The binder covers a surface that mixes two kinds of chemistry. One part is a greasy patch where aromatic and aliphatic side chains from several strands and loops come together. The other is a rim of loops, rich in acidic residues and exposed backbone. The target is a DUF1877 domain-containing protein from Intrasporangiaceae, and the binder is a nanobody of 119 residues. Every structure and every outcome here was computed by a model that judges predicted interfaces; nothing was measured.

Target sequence: MGMTVVARELDSEQLASLLADPSIANDLILDEDEDEDEDEDGSDGWLDLDKAWHGVHFLLTGAAWGTDNPLGGAVLGGREVGEDDGYGPPRLLEPDLVREVAEALGVVTDAELRARFDPEEMQRLDIYPQIWEESDILDEYLLPNVQQLRAFYVRAAAHDAAVLIVVQ

Starting binder sequence: QVQLQESGGGLVQAGGSLRLSCAASGILISFANVAWYRQTPGKQRERIAIITDGERIKYVDSVKGRFTISRDDAKNTMYLQMNSLIPEDTAVYYCNLLRITLSGPTDFWGRGTQVTVSS

In silico complex, binder last:
Amino acid sequence: MGMTVVARELDSEQLASLLADPSIANDLILDEDEDEDEDEDGSDGWLDLDKAWHGVHFLLTGAAWGTDNPLGGAVLGGREVGEDDGYGPPRLLEPDLVREVAEALGVVTDAELRARFDPEEMQRLDIYPQIWEESDILDEYLLPNVQQLRAFYVRAAAHDAAVLIVVQ
Amino acid sequence: QVQLQESGGGLVQAGGSLRLSCAASGILISFANVAWYRQTPGKQRERIAIITDGERIKYVDSVKGRFTISRDDAKNTMYLQMNSLIPEDTAVYYCNLLRITLSGPTDFWGRGTQVTVSS
Repeated sequence: MGMTVVARELDSEQLASLLADPSIANDLILDEDEDEDEDEDGSDGWLDLDKAWHGVHFLLTGAAWGTDNPLGGAVLGGREVGEDDGYGPPRLLEPDLVREVAEALGVVTDAELRARFDPEEMQRLDIYPQIWEESDILDEYLLPNVQQLRAFYVRAAAHDAAVLIVVQ
Repeated sequence: QVQLQESGGGLVQAGGSLRLSCAASGILISFANVAWYRQTPGKQRERIAIITDGERIKYVDSVKGRFTISRDDAKNTMYLQMNSLIPEDTAVYYCNLLRITLSGPTDFWGRGTQVTVSS
């Protein structure tokens, strides 16, 4: 029991279908990966931030909430679409916004992220799930998830894709 | 439309017990933190018990050992068992759901139920 964030690229056909019928949003997140021959860590067009999503947002923005710049849009951005299955409806970033987010992520350095990591502040701001004082959490959990997020958005932008984000 | 409805309040003698219930509709309590608050006239509401993410339970010192918060997800209902009541426990008791989404936290509140502990 807990809140995990997953995201998926949508190609132009999937985006058109979603815009025509937002009720399919959760079906589009469901992924039966039949490409069993790949040895990659993640599926192309798929991202799983686990429970790191709120910590990643804080590292990128310095704030608990807010989407007033492209970095804030990476995790908490987009507009609501579809049905609310408990943790809120899925969120859609259209291709122009995906490109803006990817560009912003491309210029963020590990040094900047390390400088922003502040476990006492993160606990004070109630950054979910309040694990930020655990040893090695920055290097073994947060930074790898930022790298996966960056790689995901760079690929999505290169594909001119939209991104659909959902909390599970 | 989210609605929370408390029941089980009333008048009880010191040393007695009461069990409060809070039935939720329009939201599944399994997707939220659940809590009980109380308020005496002229004071701010205080949270006295909470079940948070990961099923961790916390109490304020004044009720620890005497009150027990619980939840029944199948009935979409939360409870507060209150034992060894003292006159200082007299207050209006509110159930609360805290729902977190990517848009931020949102509190939902019940209407409250009066508990009066006579000496």

Residues are numbered sequentially along each chain, not by an antibody scheme. In the starting model, the binder's third loop (CDR3) did most of the work. Its Leu102 sat in the greasy patch against target Trp53, Leu76, Arg91 and Val167, with Ile100 and Pro105 close by on target Trp65. Binder Arg99 formed a salt bridge with target Asp84 on the acidic rim. From CDR1, Phe31 lay against target Gly86 and Tyr87, while CDR2 reached target Tyr128 through Asp53. Each variant below was built on the running best at that point.

## F31W and L102N

Introduced into the binder, F31W and L102N gave a predicted affinity that was badly compromised. Phe31 had covered target Gly86 and Tyr87, and Leu102 had filled the greasy patch. The model could not settle on a placement for either new side chain, so there are no new contacts to compare. Polar Asn was probably a poor replacement for Leu among nonpolar neighbors, though the pairing hides each edit's share. The starting design remained the running best.

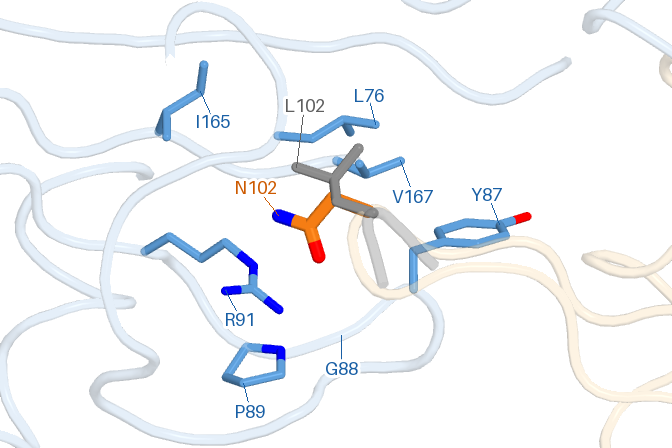
Binder edit L102N, with the old side chain in gray, the new one in orange and target residues, including Leu76, Arg91 and Val167, in blue. The close-ups each come from a single predicted structure, whose polar contacts are dashed; only those that persist from model to model count as bonds in the text.

## F31I and I100R

In silico, the affinity of the variant with F31I and I100R declined far below the running best. Ile100 in CDR3 had rested on target Met3 and Trp65, and Phe31 on Gly86 and Tyr87. Neither replacement was placed with confidence. A likely reason is that I100R put a positive charge where the target offered mostly nonpolar surface. The running best was unchanged.

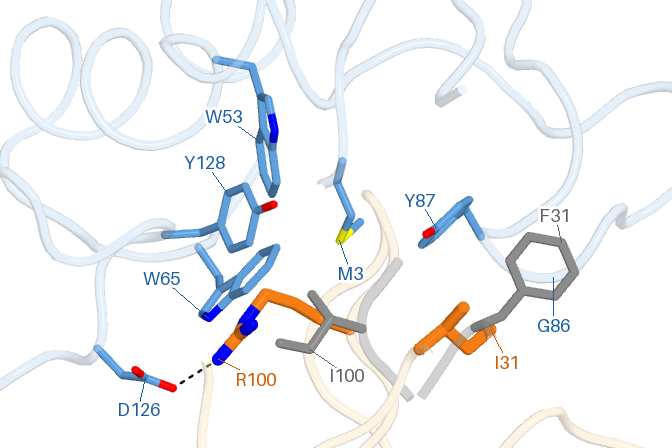
Binder edits I100R and F31I, near target Met3, Trp65, Gly86 and Tyr87.

## T101W and P105I

With T101W and P105I in place, the binder appeared to underperform the running best by a wide margin, according to the model. Both positions are in CDR3. Thr101 had touched target Tyr87 and Gly88, and Pro105 had covered Trp65. No reliable position emerged for Trp101 or Ile105. A bulky uncharged side chain may fit badly at 101, but the two edits cannot be separated. Neither was kept.

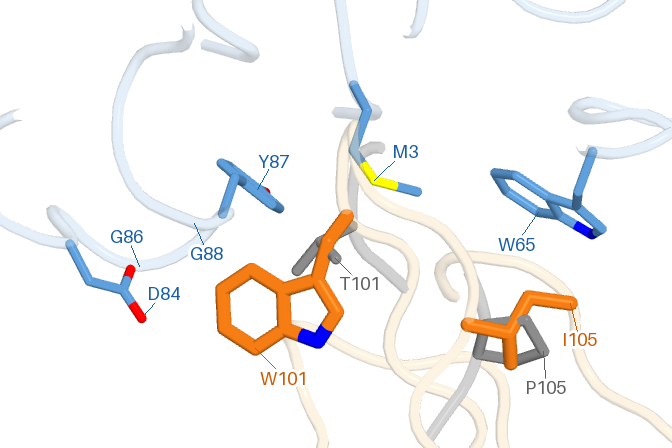
Binder edits T101W and P105I, near target Trp65, Tyr87 and Gly88.

## F31W and G104F

Scored: F31W and G104F. Verdict: a large predicted loss. Trp31 was back, this time beside a change at Gly104, a CDR3 residue that had only grazed target Trp65. Once more the model left both new side chains unresolved. Swapping glycine, which has no side chain, for a large aromatic may have crowded the loop. The starting design still stood.

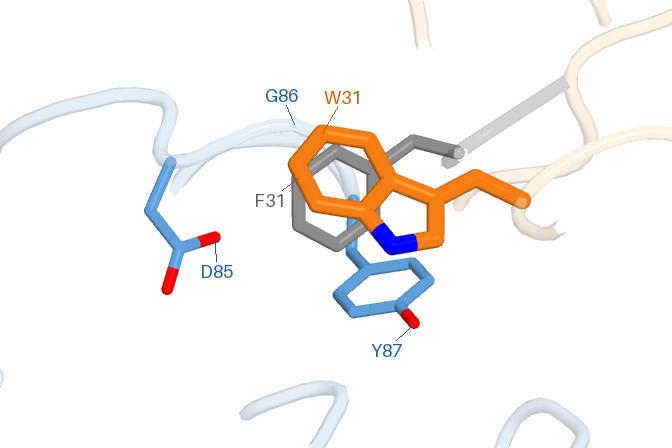
Binder edit F31W, near target Asp85, Gly86 and Tyr87.

## I100F and S103Y

Scoring of I100F and S103Y against the target placed the variant far below the running best, again a prediction. Ile100 had been in contact with target Met3 and Trp65, while Ser103 hydrogen-bonded to target Glu80 and Arg91. Their replacements had no dependable pose. Phe is nonpolar like Ile, so polarity cannot be the complaint at 100; the added bulk of both edits is a more plausible one. Neither was carried forward.

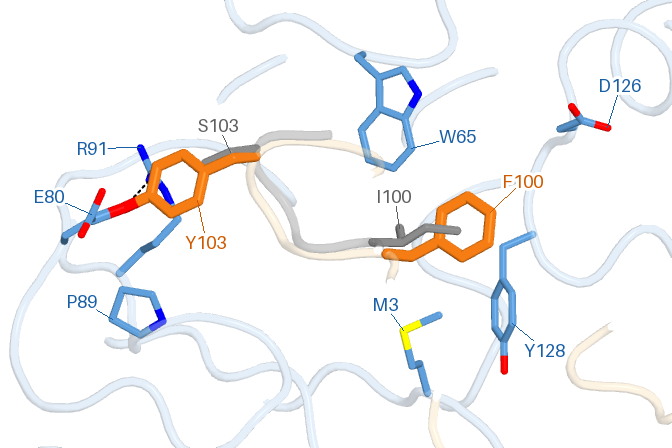
Binder edits S103Y and I100F, near target Met3, Trp65, Glu80 and Arg91.

## F31Y and P105V

Think of F31Y and P105V together as a downgrade to predicted binding, plain but not among the largest. Here the model did resolve the contacts. Tyr31 kept Phe31's hold on target Gly86 and Tyr87, and added contact with Asp85 and a hydrogen bond to that residue's backbone. Val105 still covered target Trp65, as Pro105 had. On paper nothing was lost, so the contacts don't explain the decline. The running best stayed put.

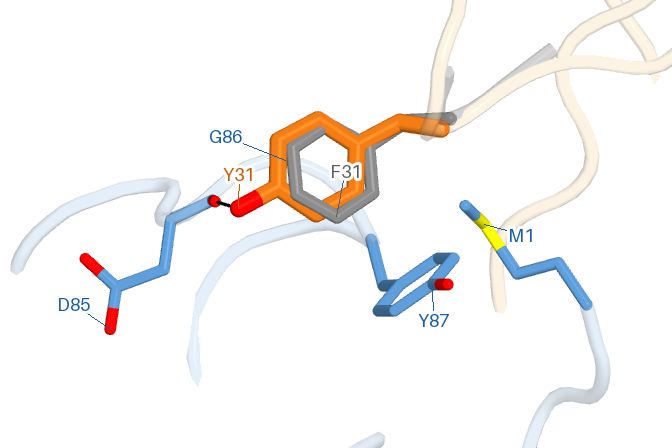
Binder edit F31Y, near target Asp85, Gly86 and Tyr87.

## S30D and L102Y

Introduced into the binder, S30D and L102Y gave a predicted affinity that was severely compromised. Ser30, in CDR1, had made only marginal contact with target Met1 and Tyr87. Leu102 was the residue filling the greasy patch, and its replacement by Tyr had no trustworthy placement; nor did Asp30. Tyr is larger than Leu and carries a polar group, either of which could have disturbed the fit. Both edits were dropped.

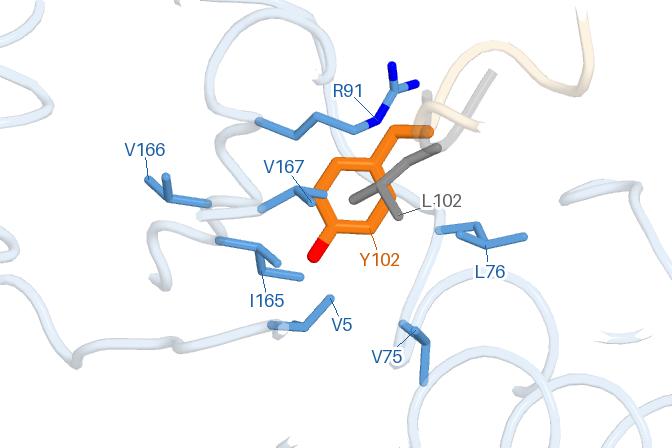
Binder edit L102Y, near target Leu76, Arg91, Ile165 and Val167.

## F31H and R99N

In silico, the affinity of the variant with F31H and R99N declined steeply relative to the running best. Arg99 had paired with target Asp84 and hydrogen-bonded to the backbone of Gly86, while Phe31 covered Gly86 and Tyr87. The model was unsure where His31 and Asn99 would go. Asn has no charge with which to answer Asp84, which probably contributed. The starting design was still the one to build on.

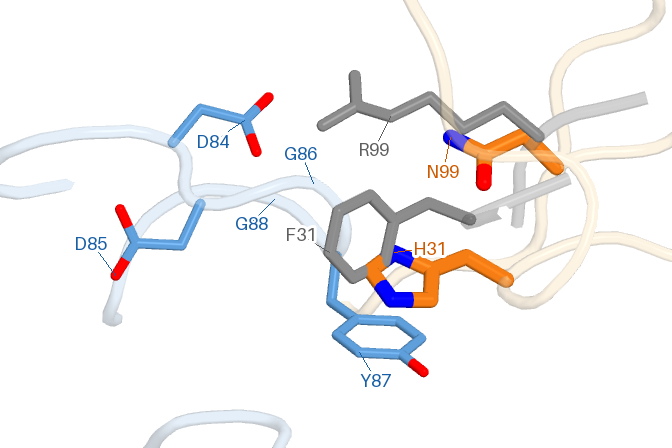
Binder edits F31H and R99N, near target Asp84, Gly86 and Tyr87.

## T52I and T101R

With T52I and T101R in place, the binder appeared to outbind the running best, by the model's estimate. Thr52, in CDR2, had no steady contact; Ile52 lay against target Pro129 and Gln130. Arg101 kept Thr101's contacts with target Tyr87 and Gly88 and took over the salt bridge with Asp84 and the hydrogen bond to the backbone of Gly86, both of which Arg99 gave up. Elsewhere, binder Arg47 paired with target Asp126 and binder Asp53 with target Lys51, while Ser103 lost its bond to Glu80. The extra opposite-charge pairs may have helped. Both edits were carried forward.

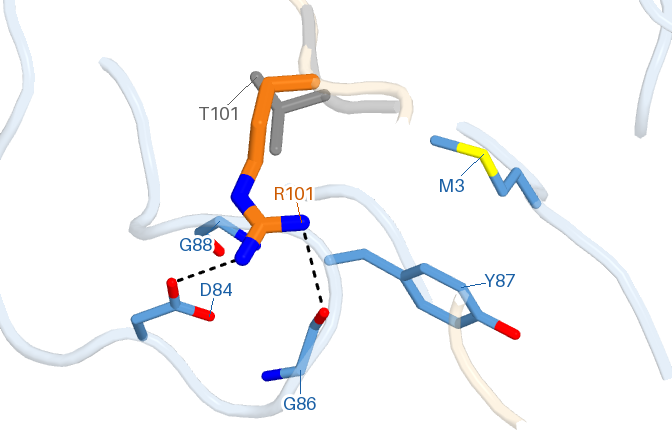
Binder edit T101R, near target Asp84, Gly86, Tyr87 and Gly88.

## N33E and K58I

Scored: N33E and K58I. Verdict: a predicted gain. Asn33, in CDR1, had made no steady contact, and Glu33 only grazed target Tyr128. In CDR2, Lys58 had hydrogen-bonded to the backbone of target Gln130; Ile58 gave that up for a light touch on the same residue. The visible contacts got thinner, if anything, so they don't account for the gain. Both edits joined the running best.

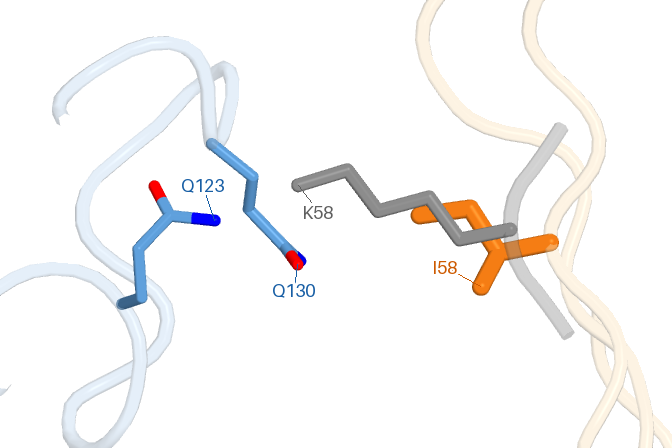
Binder edit K58I, near target Gln123 and Gln130.

## S30E and R56H

Scoring of S30E and R56H against the target placed the variant above the running best, again as a prediction. Glu30 still brushed target Tyr87 but no longer Met1. Arg56, in CDR2, had hydrogen-bonded to the backbone of target Pro129 and Gln130; His56 kept only the bond to Gln130. As before, counting contacts would not have foretold this result, and the pair leaves open which edit mattered. Both were carried forward.

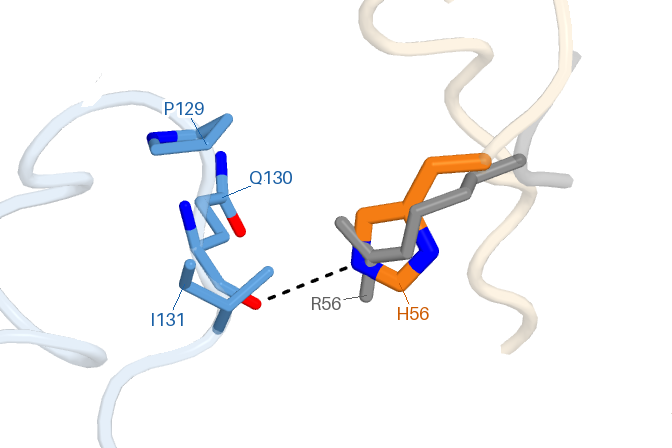
Binder edit R56H, near target Pro129 and Gln130.

## G54L and G104W

Think of G54L and G104W together as a severe downgrade to predicted binding. Gly54, in CDR2, had lightly touched target Met1, and Gly104, in CDR3, target Trp65. The model found no convincing pose for either replacement. Both edits put a sizable side chain where there had been none, so crowding is a reasonable suspicion. The running best was kept.

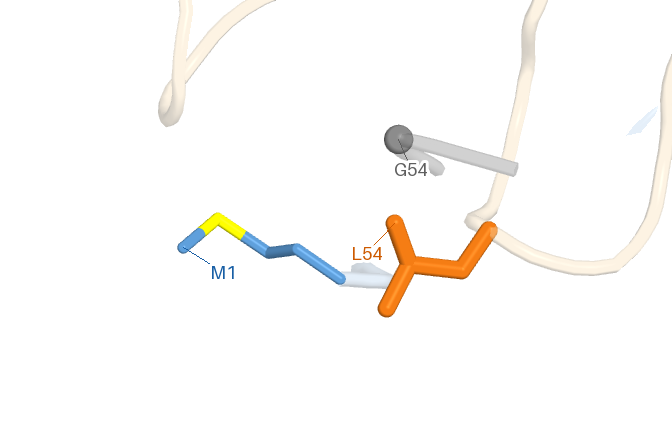
Binder edit G54L, near target Met1.

## L28I and I29F

Introduced into the binder, L28I and I29F gave a predicted affinity that was conserved. Both residues belong to CDR1, and neither had a steady contact with the target before or after. That makes the flat result unsurprising. The edits were not carried forward.

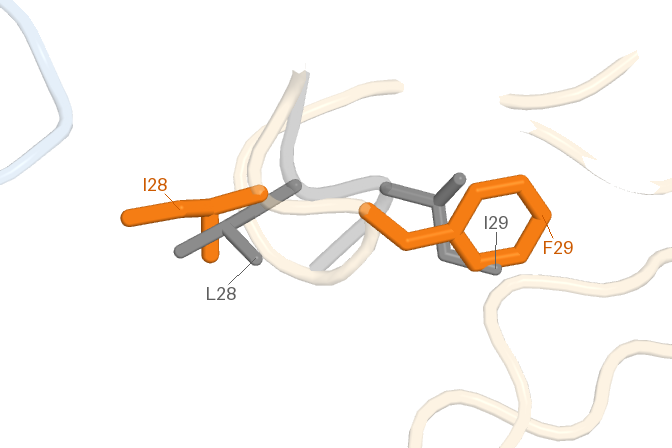
Binder edits L28I and I29F, with no target residue close enough to be drawn.

## I29F and A32V

In silico, the affinity of the variant with I29F and A32V was on par with the running best. These CDR1 positions also lacked steady target contact, in both old and new forms. The one change noted elsewhere was that binder Asp53 no longer packed against target Lys51, with little apparent effect. The running best stayed as it was.

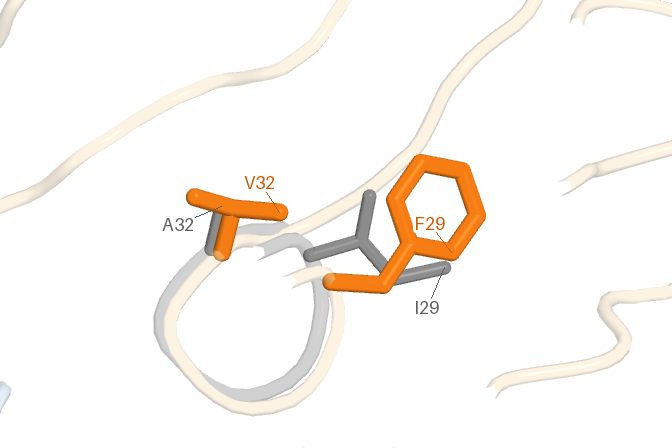
Binder edits A32V and I29F, with no target residue close enough to be drawn.

## R101M and L102I

With R101M and L102I in place, the binder appeared to fall far behind the running best in the model's ranking. Met101 kept contact with target Gly88 but lost Tyr87, the salt bridge with Asp84 and the bond to the backbone of Gly86. Arg99 stepped back in to make those last two interactions. Ile102 held on to target Leu76, Arg91 and Val167 and gained Ile165, but lost Trp53. His56 also let go of Gln130. Losing the charge at 101 probably hurt, though Arg99's partial cover leaves the size of the drop not fully explained. Neither edit was kept.

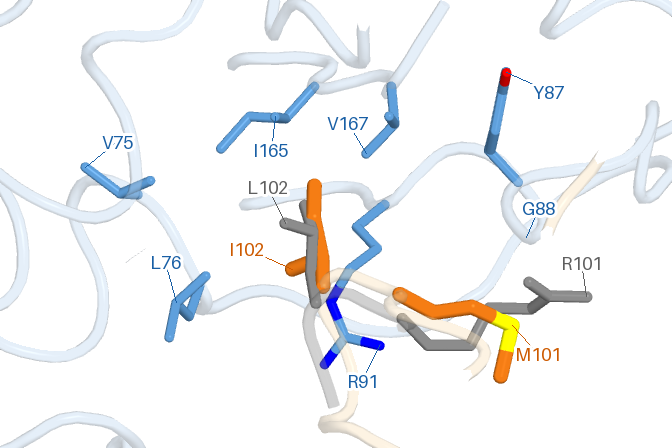
Binder edits L102I and R101M, near target Leu76, Tyr87, Gly88 and Arg91.

## E33N and H56R

Scored: E33N and H56R. Verdict: a plain predicted loss. This variant restored the starting residues at both positions. Arg56 regained its hydrogen bond to the backbone of target Pro129 and kept the one to Gln130, while Asn33 lost Glu33's faint touch on Tyr128. Nearby, Ile52 came away from Tyr128 and Ile58 from Gln130. That lost nonpolar contact may have outweighed the extra hydrogen bond. The running best was retained.

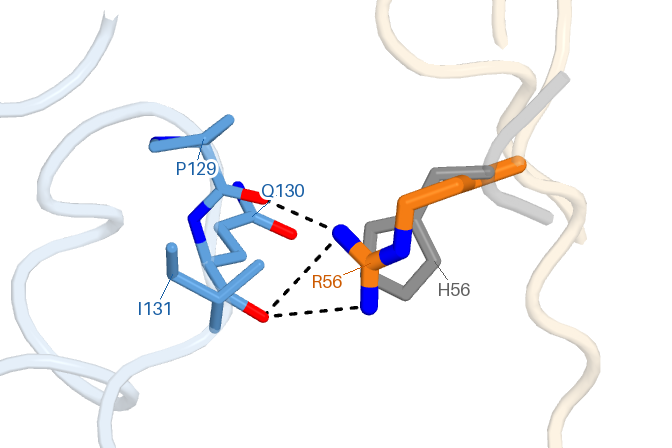
Binder edit H56R, near target Pro129 and Gln130.

## The overall best

The best design was the variant that added S30E and R56H, which also carried T52I, T101R, N33E and K58I. It was predicted to bind far better than the starting design. Whether it binds in reality is unknown.

Final binder sequence: QVQLQESGGGLVQAGGSLRLSCAASGILIEFAEVAWYRQTPGKQRERIAIIIDGEHIIYVDSVKGRFTISRDDAKNTMYLQMNSLIPEDTAVYYCNLLRIRLSGPTDFWGRGTQVTVSS

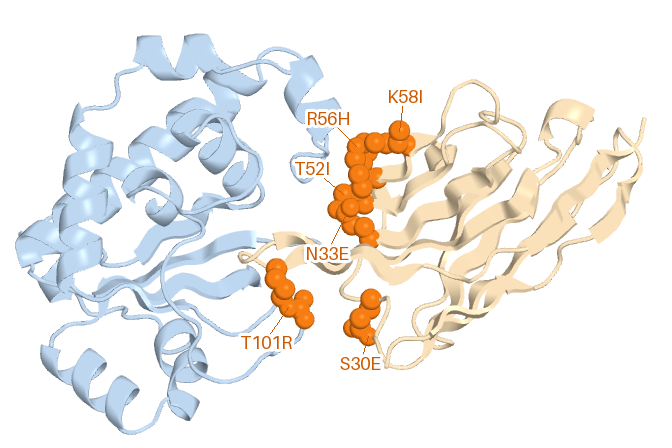
The whole final complex, with the target in pale blue, the binder in pale orange and the side chains that differ from the start as orange spheres.

## What this target wants from a binder

The predictions favor a nonpolar, Leu-sized side chain at binder position 102, against target Trp53, Leu76, Arg91 and Val167. Asn, Tyr and even Ile all came with large losses, though always beside another edit. Ile100 is best left alone too: a charged and a bulkier replacement both fared badly in company. Pro105, over target Trp65, was never improved by Ile or Val.

The acidic rim favors a positive charge from CDR3, facing target Asp84. Arg101 filled that role in the best design, while Trp and Met at 101 went with large losses. Phe31 is worth keeping against target Gly86 and Tyr87, since Trp, Ile, Tyr and His each appeared in losing pairs.

Around target Tyr128, Pro129 and Gln130, the predictions favor Ile52 and Ile58 for nonpolar contact, with His56 bonding to the backbone of Gln130 and Asp53 reaching Tyr128 and Lys51. Glu33 and His56 arrived in separate gains and were lost together in a decline, so their individual worth is unsettled.

What to avoid is bulk at Gly54, Ser103 and Gly104, where every larger side chain tried was in a variant that scored far worse. Positions 28, 29 and 32 seem tolerant, and offer little to gain from the swaps tried.